The target is a retron system putative HNH endonuclease from Corynebacterium, possibly a single domain of it.

Target sequence: MSESDEGSLCHYCERSIKWKKDRYSIDHLFPRHRFPDRTFDWANLYLSCKTPDHCEQYKDAPGHPDYDPADLVRPDVDDPDRFFQFLSDGRVIPRPGIREPDRHRAETTIEVLNLNCPRLVTSRRQVVSMAEAIVSEVMELSGLSPDEREELLRLEIRDARSDLSRIAHGTVARHYFFYFRWADCDEVSTSPSKP

Starting nanobody, numbered sequentially along the chain: QVQLQESGGGLVQPGGSLRLSCAASGSDTIFPRMGWYRQPPGKQREWVATIKKDGSPYYADSVKGRFAISRDNAKNTVYLQMNDLKPEDTAVYYCNARQGFQMSWGQGTQVTVSS

Modelled complex:
Amino acid sequence: MSESDEGSLCHYCERSIKWKKDRYSIDHLFPRHRFPDRTFDWANLYLSCKTPDHCEQYKDAPGHPDYDPADLVRPDVDDPDRFFQFLSDGRVIPRPGIREPDRHRAETTIEVLNLNCPRLVTSRRQVVSMAEAIVSEVMELSGLSPDEREELLRLEIRDARSDLSRIAHGTVARHYFFYFRWADCDEVSTSPSKP
Amino acid sequence: QVQLQESGGGLVQPGGSLRLSCAASGSDTIFPRMGWYRQPPGKQREWVATIKKDGSPYYADSVKGRFAISRDNAKNTVYLQMNDLKPEDTAVYYCNARQGFQMSWGQGTQVTVSS
């Protein structure tokens, strides 16, 4: 593995950032020009990819609508599952049934960071397709008893899930595996991946 | 780009043994999971065995007690020791390796069990 493969994930959208190949920044959630007293506040700093159509560059681009940074969902302290549902088509929506002020925070974050731009929807859909392929391959195998198929499926999903924090767009994959698990159980009423 | 290459297939009489090998190249990564699948003539692919990075093995019921999966992490290689072979074990045997959602397949090696 070369040094060019070293990197991390964008705190806002989960895209892969390679230190030597990609553009990135340390974003001030409370922008410096509006909140200069927060410039060196550790709770105010997030790693962001630098792409004009989403995340930090979109959030603070000239001419974009004003927003209150306190309304944004915070990547380091907020649980994204409290605020968002990631759909199998690659879109993200506010989690159904959440109440104010969390609904406003989810809506504001999606809009301000442009989390449903075509690039991100496409990237998340690709990750869903890989998760679907894991399940599909087990379901297409022949010669398995139902118990063997369930055991193999659990093994494959468990190992895939154990790596989600390290991969780009791991949250949409986690949402897919959560909903599939419910779809395979007797409790089918809680399958939120179907809008 | 990960490449998987199986070897060790061949023709064997019922009751005989074969040892399959599958070497991974193109990555220094030790895969969390490697495994063996087979495709009998005219049938869909079947799971045979899986082995985790720590050496924990899992087997399909049809091969338990007869097949043993193992791996050598230093060589990035997985093995399948097949004993007490039966005509129904005849198939193309494929290895695979998974890391996260990345799944790689070998090209297959033919095993034929015939008197």

Every structure and effect described here is computed rather than measured, with outcomes judged by how a model rates the predicted interface.

## Round 1: R33Y

The binder's R33, in CDR1, lies against the target's D159 and forms a salt bridge with it. Can a tyrosine take its place?

R33Y is predicted to weaken binding greatly, and the variant cannot be placed reliably on the target. A bulky, neutral ring probably makes a poor substitute for a flexible, charged arm beside this acidic helix. The starting design remains the baseline.

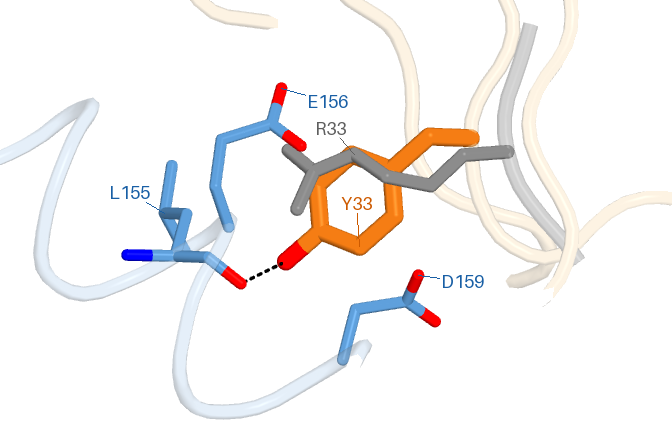
R33Y near the target's L155, E156 and D159, with the old side chain gray, the new one orange and target residues blue. Dashes in these pictures mark polar contacts in a single prediction; the text follows the consensus of the predictions, so the two can differ.

## Round 2: R98S

In CDR3, R98 touches the target's I134 and pairs with its E156. What happens with a small serine here?

Predicted affinity decreases, and the binder's placement becomes uncertain. Serine likely lacks both the reach and the charge to engage E156. R98 stays.

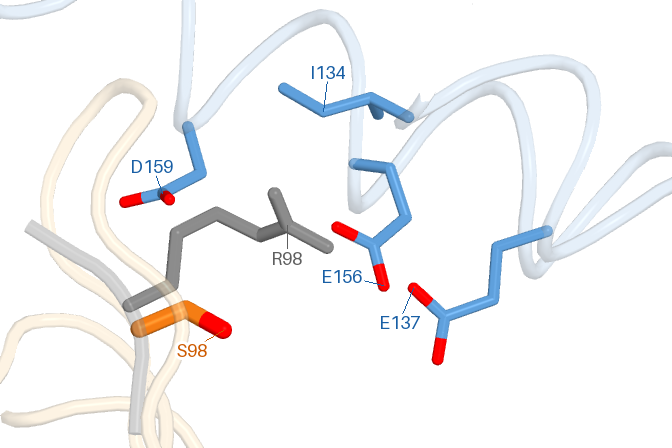
R98S with the target's I134, E137, E156 and D159.

## Round 3: Q99N

The neighboring Q99 only grazes the target's D163 and R166. Does shortening it to asparagine matter?

Predicted binding is essentially unchanged. N99 brushes the target's D159 instead, and neither amide seems to contribute much. The baseline keeps Q99.

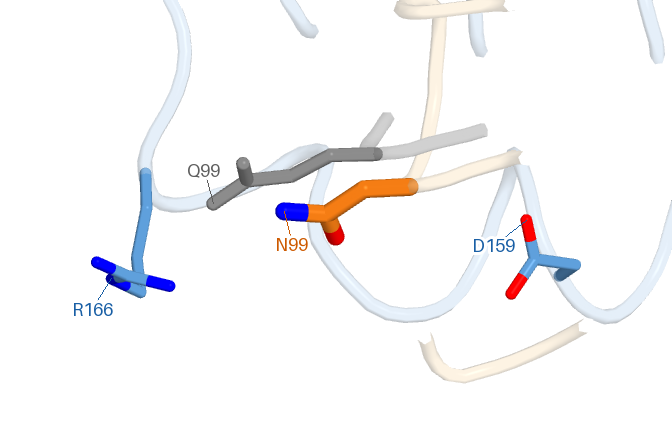
Q99N with the target's D159 and R166.

## Round 4: K52W

The binder's K52, in CDR2, sits close to the target's R158, another positive charge. How does tryptophan fare there?

K52W is predicted to boost binding and becomes the baseline. W52 rests against the target's L152, L155, E156 and D159, while the binder's D61 gains contact with the target's G143. The edit plausibly both removes a repulsion and covers exposed leucines with a broad ring.

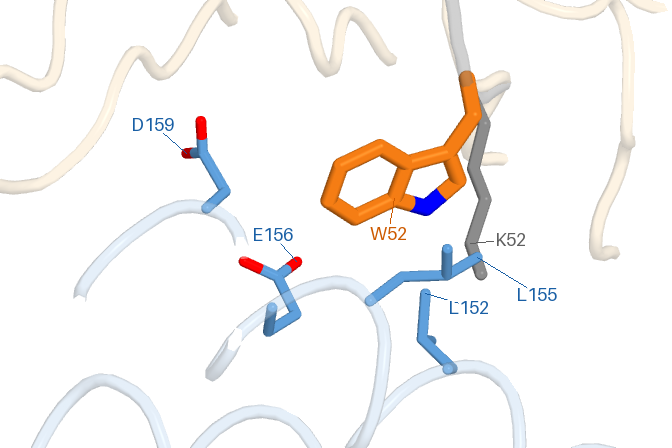
K52W in the superimposed designs, with the target's L152, L155, E156 and D159.

## Round 5: R33K+G100S+F101M

The binder's R33 now forms salt bridges with the target's E137 and E156. In CDR3, G100 makes a backbone hydrogen bond to the target's D159, and F101 fills a hydrophobic patch lined by M130, A131, I134, A160, L164, I167 and F177. What do lysine, serine and methionine do in these places?

Together they are expected to hurt, and none is kept. The binder shifts: K33 holds E156 but not E137, S100 hydrogen-bonds to the target's D163, and M101 retains most of the patch. W52 also leaves the target's L152. These lost contacts may add up, but no single edit can be blamed.

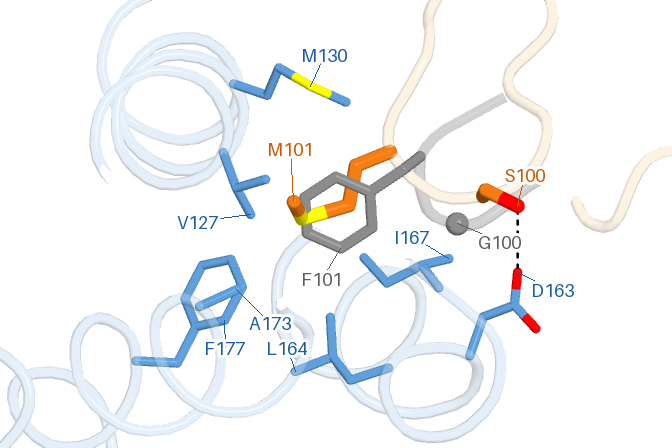
F101M and G100S with the target's V127, M130, D163, L164, I167, A173 and F177.

## Round 6: F101L

Besides filling that patch, the binder's F101 makes a backbone hydrogen bond to the target's D163. Is leucine alone a fair exchange?

The variant is a poorer predicted binder, so F101 stays. L101 loses the target's I134, A160 and D163, and as the pose moves, the binder's R33 and Y37 give up their bonds to the target's E137. In this setting, the smaller side chain seems to seat the binder less well.

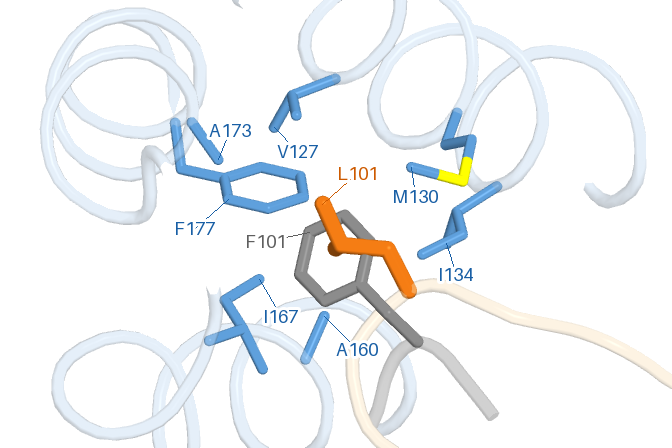
F101L with the target's V127, M130, I134, A160, I167, A173 and F177.

## Round 7: Y58L

Y58, in CDR2, lies across the target's L144, E148 and L152 and hydrogen-bonds to its E151. What does leucine do here?

Predicted affinity decreases sharply, with no dependable binding arrangement, and the edit is dropped. Leucine offers neither the ring nor the hydroxyl, which this particular baseline may rely on.

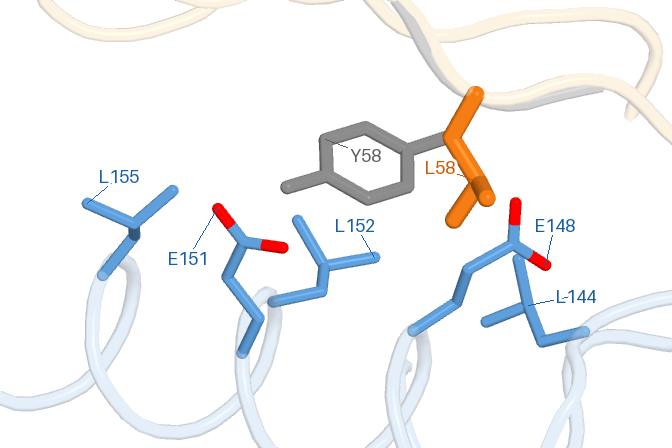
Y58L in the superimposed designs, with the target's L144, E148, E151, L152 and L155.

## Round 8: P32D

The binder's P32, in CDR1, rests against the target's D159. How does an aspartate behave in its place?

P32D is predicted to diminish binding severely, leaving the complex poorly defined. It probably sets one negative charge against another, and losing proline may also loosen the loop. P32 stays.

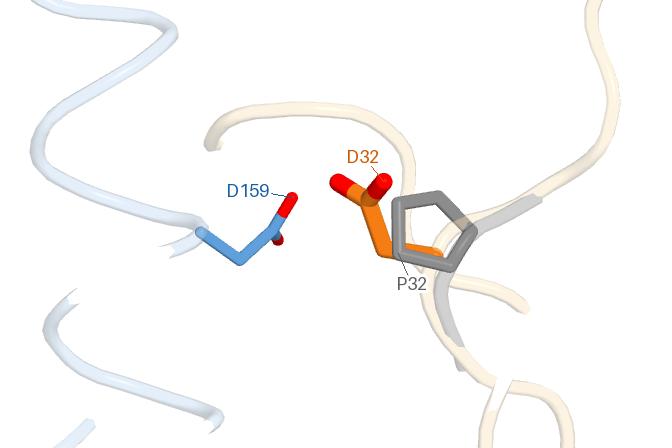
P32D in the superimposed designs, with the target's D159.

## Round 9: P32A+R98L+F101A

The binder's P32 touches the target's D159, R98 pairs with E137 and E156, and F101 occupies the hydrophobic patch. What if all become aliphatic?

The result is a much poorer predicted binder with no settled placement, and it is discarded. Leucine cannot form salt bridges and alanine would leave the patch mostly empty. Either could contribute, as could the lost proline.

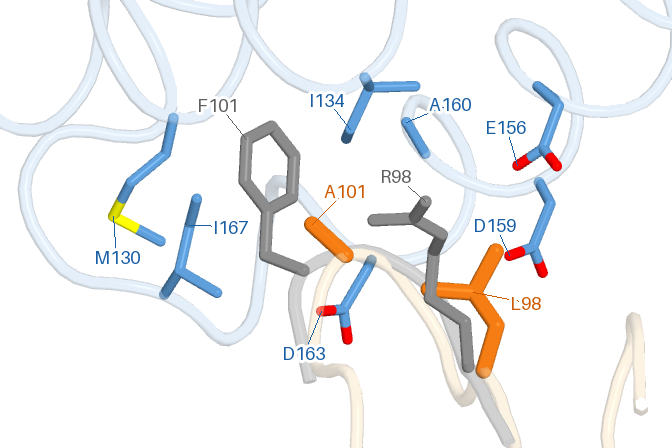
F101A and R98L in the superimposed designs, with the target's M130, I134, E156, D159, A160, D163 and I167.

## Round 10: R33T+W52Y+G100F

Here the binder's R33 pairs with the target's E137 and E156, W52 covers the helix from L152 to D159, and G100 bonds to D159 through its backbone. How do threonine, tyrosine and phenylalanine compare?

The combination is predicted to weaken binding, so the baseline holds. In a shifted pose, T33 hydrogen-bonds to D159, Y52 touches only D159, and F100 meets the target's R166 and I167. The new contacts apparently do not repay the lost salt bridges and leucine coverage.

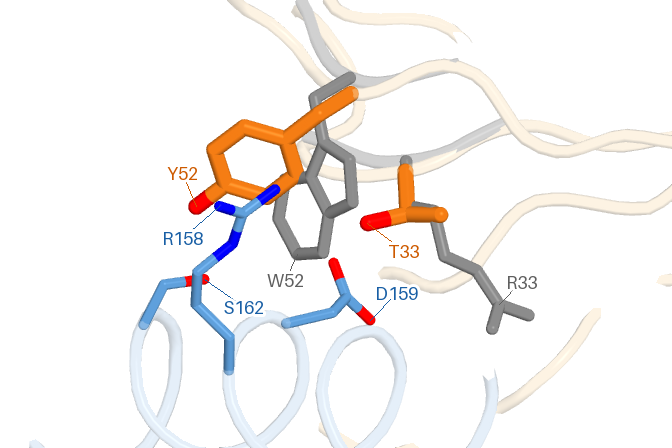
W52Y and R33T in the superimposed designs, with the target's R158, D159 and S162.

## Round 11: Y58H+Q99Y+G100Y

The binder's Y58 spans the target's L144, E148, E151 and L152, Q99 skims D159 and D163, and G100 bonds to D159. What follows from a histidine in CDR2 and adjacent tyrosines in CDR3?

These edits are expected to hurt badly and are not kept. With no trustworthy pose, the cause is unclear, though histidine is less hydrophobic and the added rings might crowd CDR3.

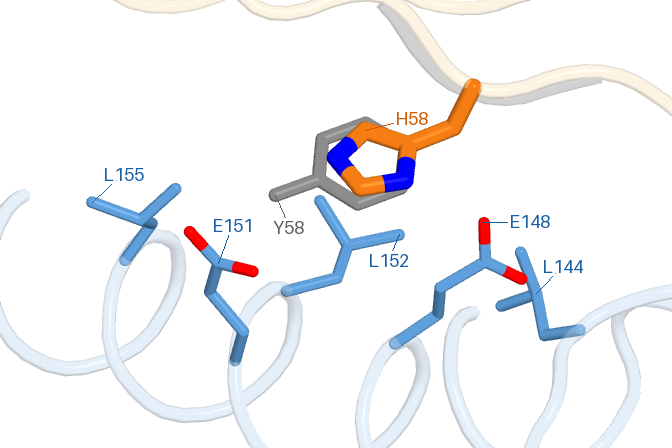
Y58H in the superimposed designs, with the target's L144, E148, E151, L152 and L155.

## Round 12: Y58E+R98Y+F101P

The binder's Y58 bonds to the target's E151, R98 pairs with E137 and E156, and F101 sits in the hydrophobic patch. Can glutamate, tyrosine and proline serve instead?

Predicted affinity decreases steeply, the binder finds no clear position, and the baseline stands. Each edit is suspect: E58 would face the target's glutamates, Y98 has no positive charge, and P101 could distort CDR3.

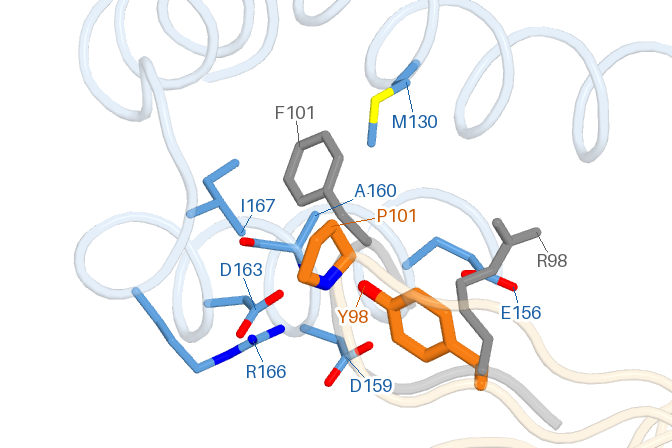
F101P and R98Y in the superimposed designs, with the target's M130, E156, D159, A160, D163, R166 and I167.

## Round 13: S56T

S56, in CDR2, has no consistent contact with the target. Does threonine's extra methyl group make a difference?

S56T is predicted to strengthen binding and joins K52W in the baseline. T56 makes no lasting contact either, although the binder's R98 regains the target's I134. The contacts do not really explain the gain, which may come from a subtle change in loop shape.

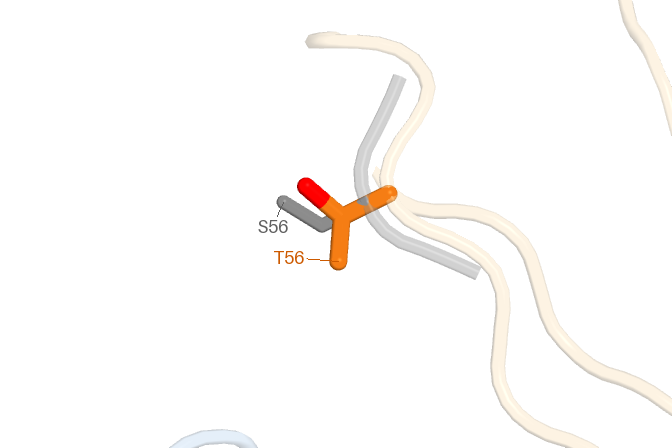
S56T, with no target residue near enough to be drawn.

## Round 14: P57Q+Y58L+F101L

The binder's P57, in CDR2, stays clear of the target. Y58 lies against the target's L144, E148, E151 and L152, and F101 fills the hydrophobic patch. What happens when P57 becomes glutamine and both aromatics become leucine?

Predicted affinity increases, and all three edits enter the baseline. The binder moves, bringing L58 against E151, L152 and L155, and L101 against M130, L164 and F177. Q57 stays off the target, while W52 gains a hydrogen bond to the target's E156.

Each leucine was unfavorable alone, before S56T. Removing the proline may let CDR2 adopt a fit that suits them, but the edits' separate contributions are unknown.

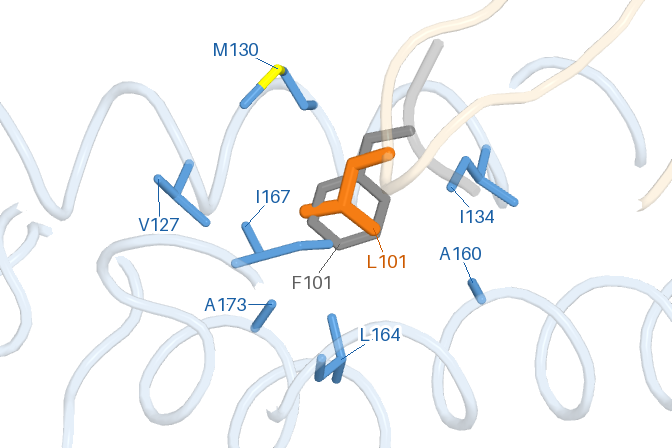
F101L with the target's V127, M130, I134, A160, L164, I167 and A173.

## Round 15: T50A+L58M+Q102A

In CDR2, T50 lightly brushes the target's L152 and E156, and L58 lies against E151, L152 and L155. Q102, in CDR3, grazes the target's M130. What comes of alanines at the marginal sites and methionine at 58?

The set is predicted to diminish binding markedly and is dropped. A50 loses touch with the target, A102 still grazes M130, and M58 trades L155 for E148. The binder's W52 loses E156 and its R33 no longer lies against D159, so the damage may be partly indirect.

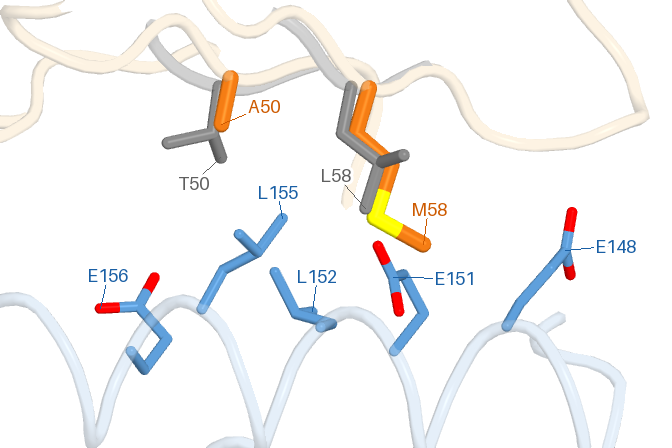
L58M and T50A with the target's E148, E151, L152, L155 and E156.

## Round 16: L101V

The binder's L101 touches the target's M130, L164 and F177. How does the shorter valine fit?

L101V is a far poorer predicted binder, so L101 stays. V101 reaches M130, A131, I134 and F177 but misses L164. In CDR2, W52 loses its hydrogen bond to the target's E156, and K53 loses its bonds to S162 and D163. The shorter side chain may seat the binder differently, at a cost to another loop.

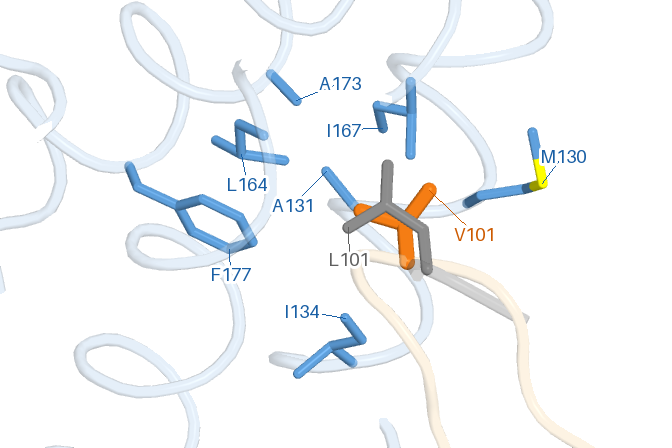
L101V with the target's M130, A131, I134, L164, I167, A173 and F177.

## The resulting design

The best design, from round 14, carries K52W+S56T+P57Q+Y58L+F101L. It is a far better predicted binder than the starting nanobody, with moderate confidence in its modelled interface.

Final sequence: QVQLQESGGGLVQPGGSLRLSCAASGSDTIFPRMGWYRQPPGKQREWVATIWKDGTQLYADSVKGRFAISRDNAKNTVYLQMNDLKPEDTAVYYCNARQGLQMSWGQGTQVTVSS

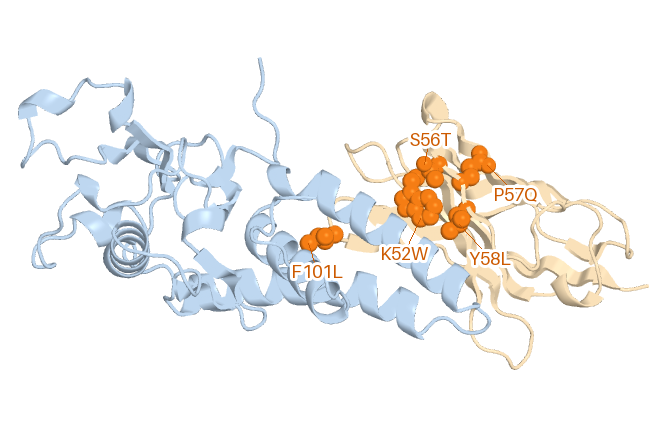
The whole final complex, with the target pale blue, the binder pale orange and the side chains that differ from the start as orange spheres.

## What this target wants

The predictions favor positive charge facing the target's acidic helix. The binder's R33 and R98 pair with the target's E156, R98 also with D159, and K53 with D163. The binder's D54 complements the target's positive R158.

They also favor hydrophobic cover. The binder's W52, T56 and L58 lie over the target's L152 and L155 region, while framework Y37 and W47 cover the target's loop around L141 and L144. Binder position 101 needs a sizeable hydrophobic side chain for the target's M130, L164 and F177. Leucine at 58 and 101 is favored only as a pair alongside T56 and Q57, with the original aromatics preferred over either single swap.

The predictions argue against removing the binder's arginines at 33 and 98, placing an acid at 32, keeping lysine at 52, or shrinking 101 to valine. Because an edit's effect can depend on its companions, combinations are best judged as a whole.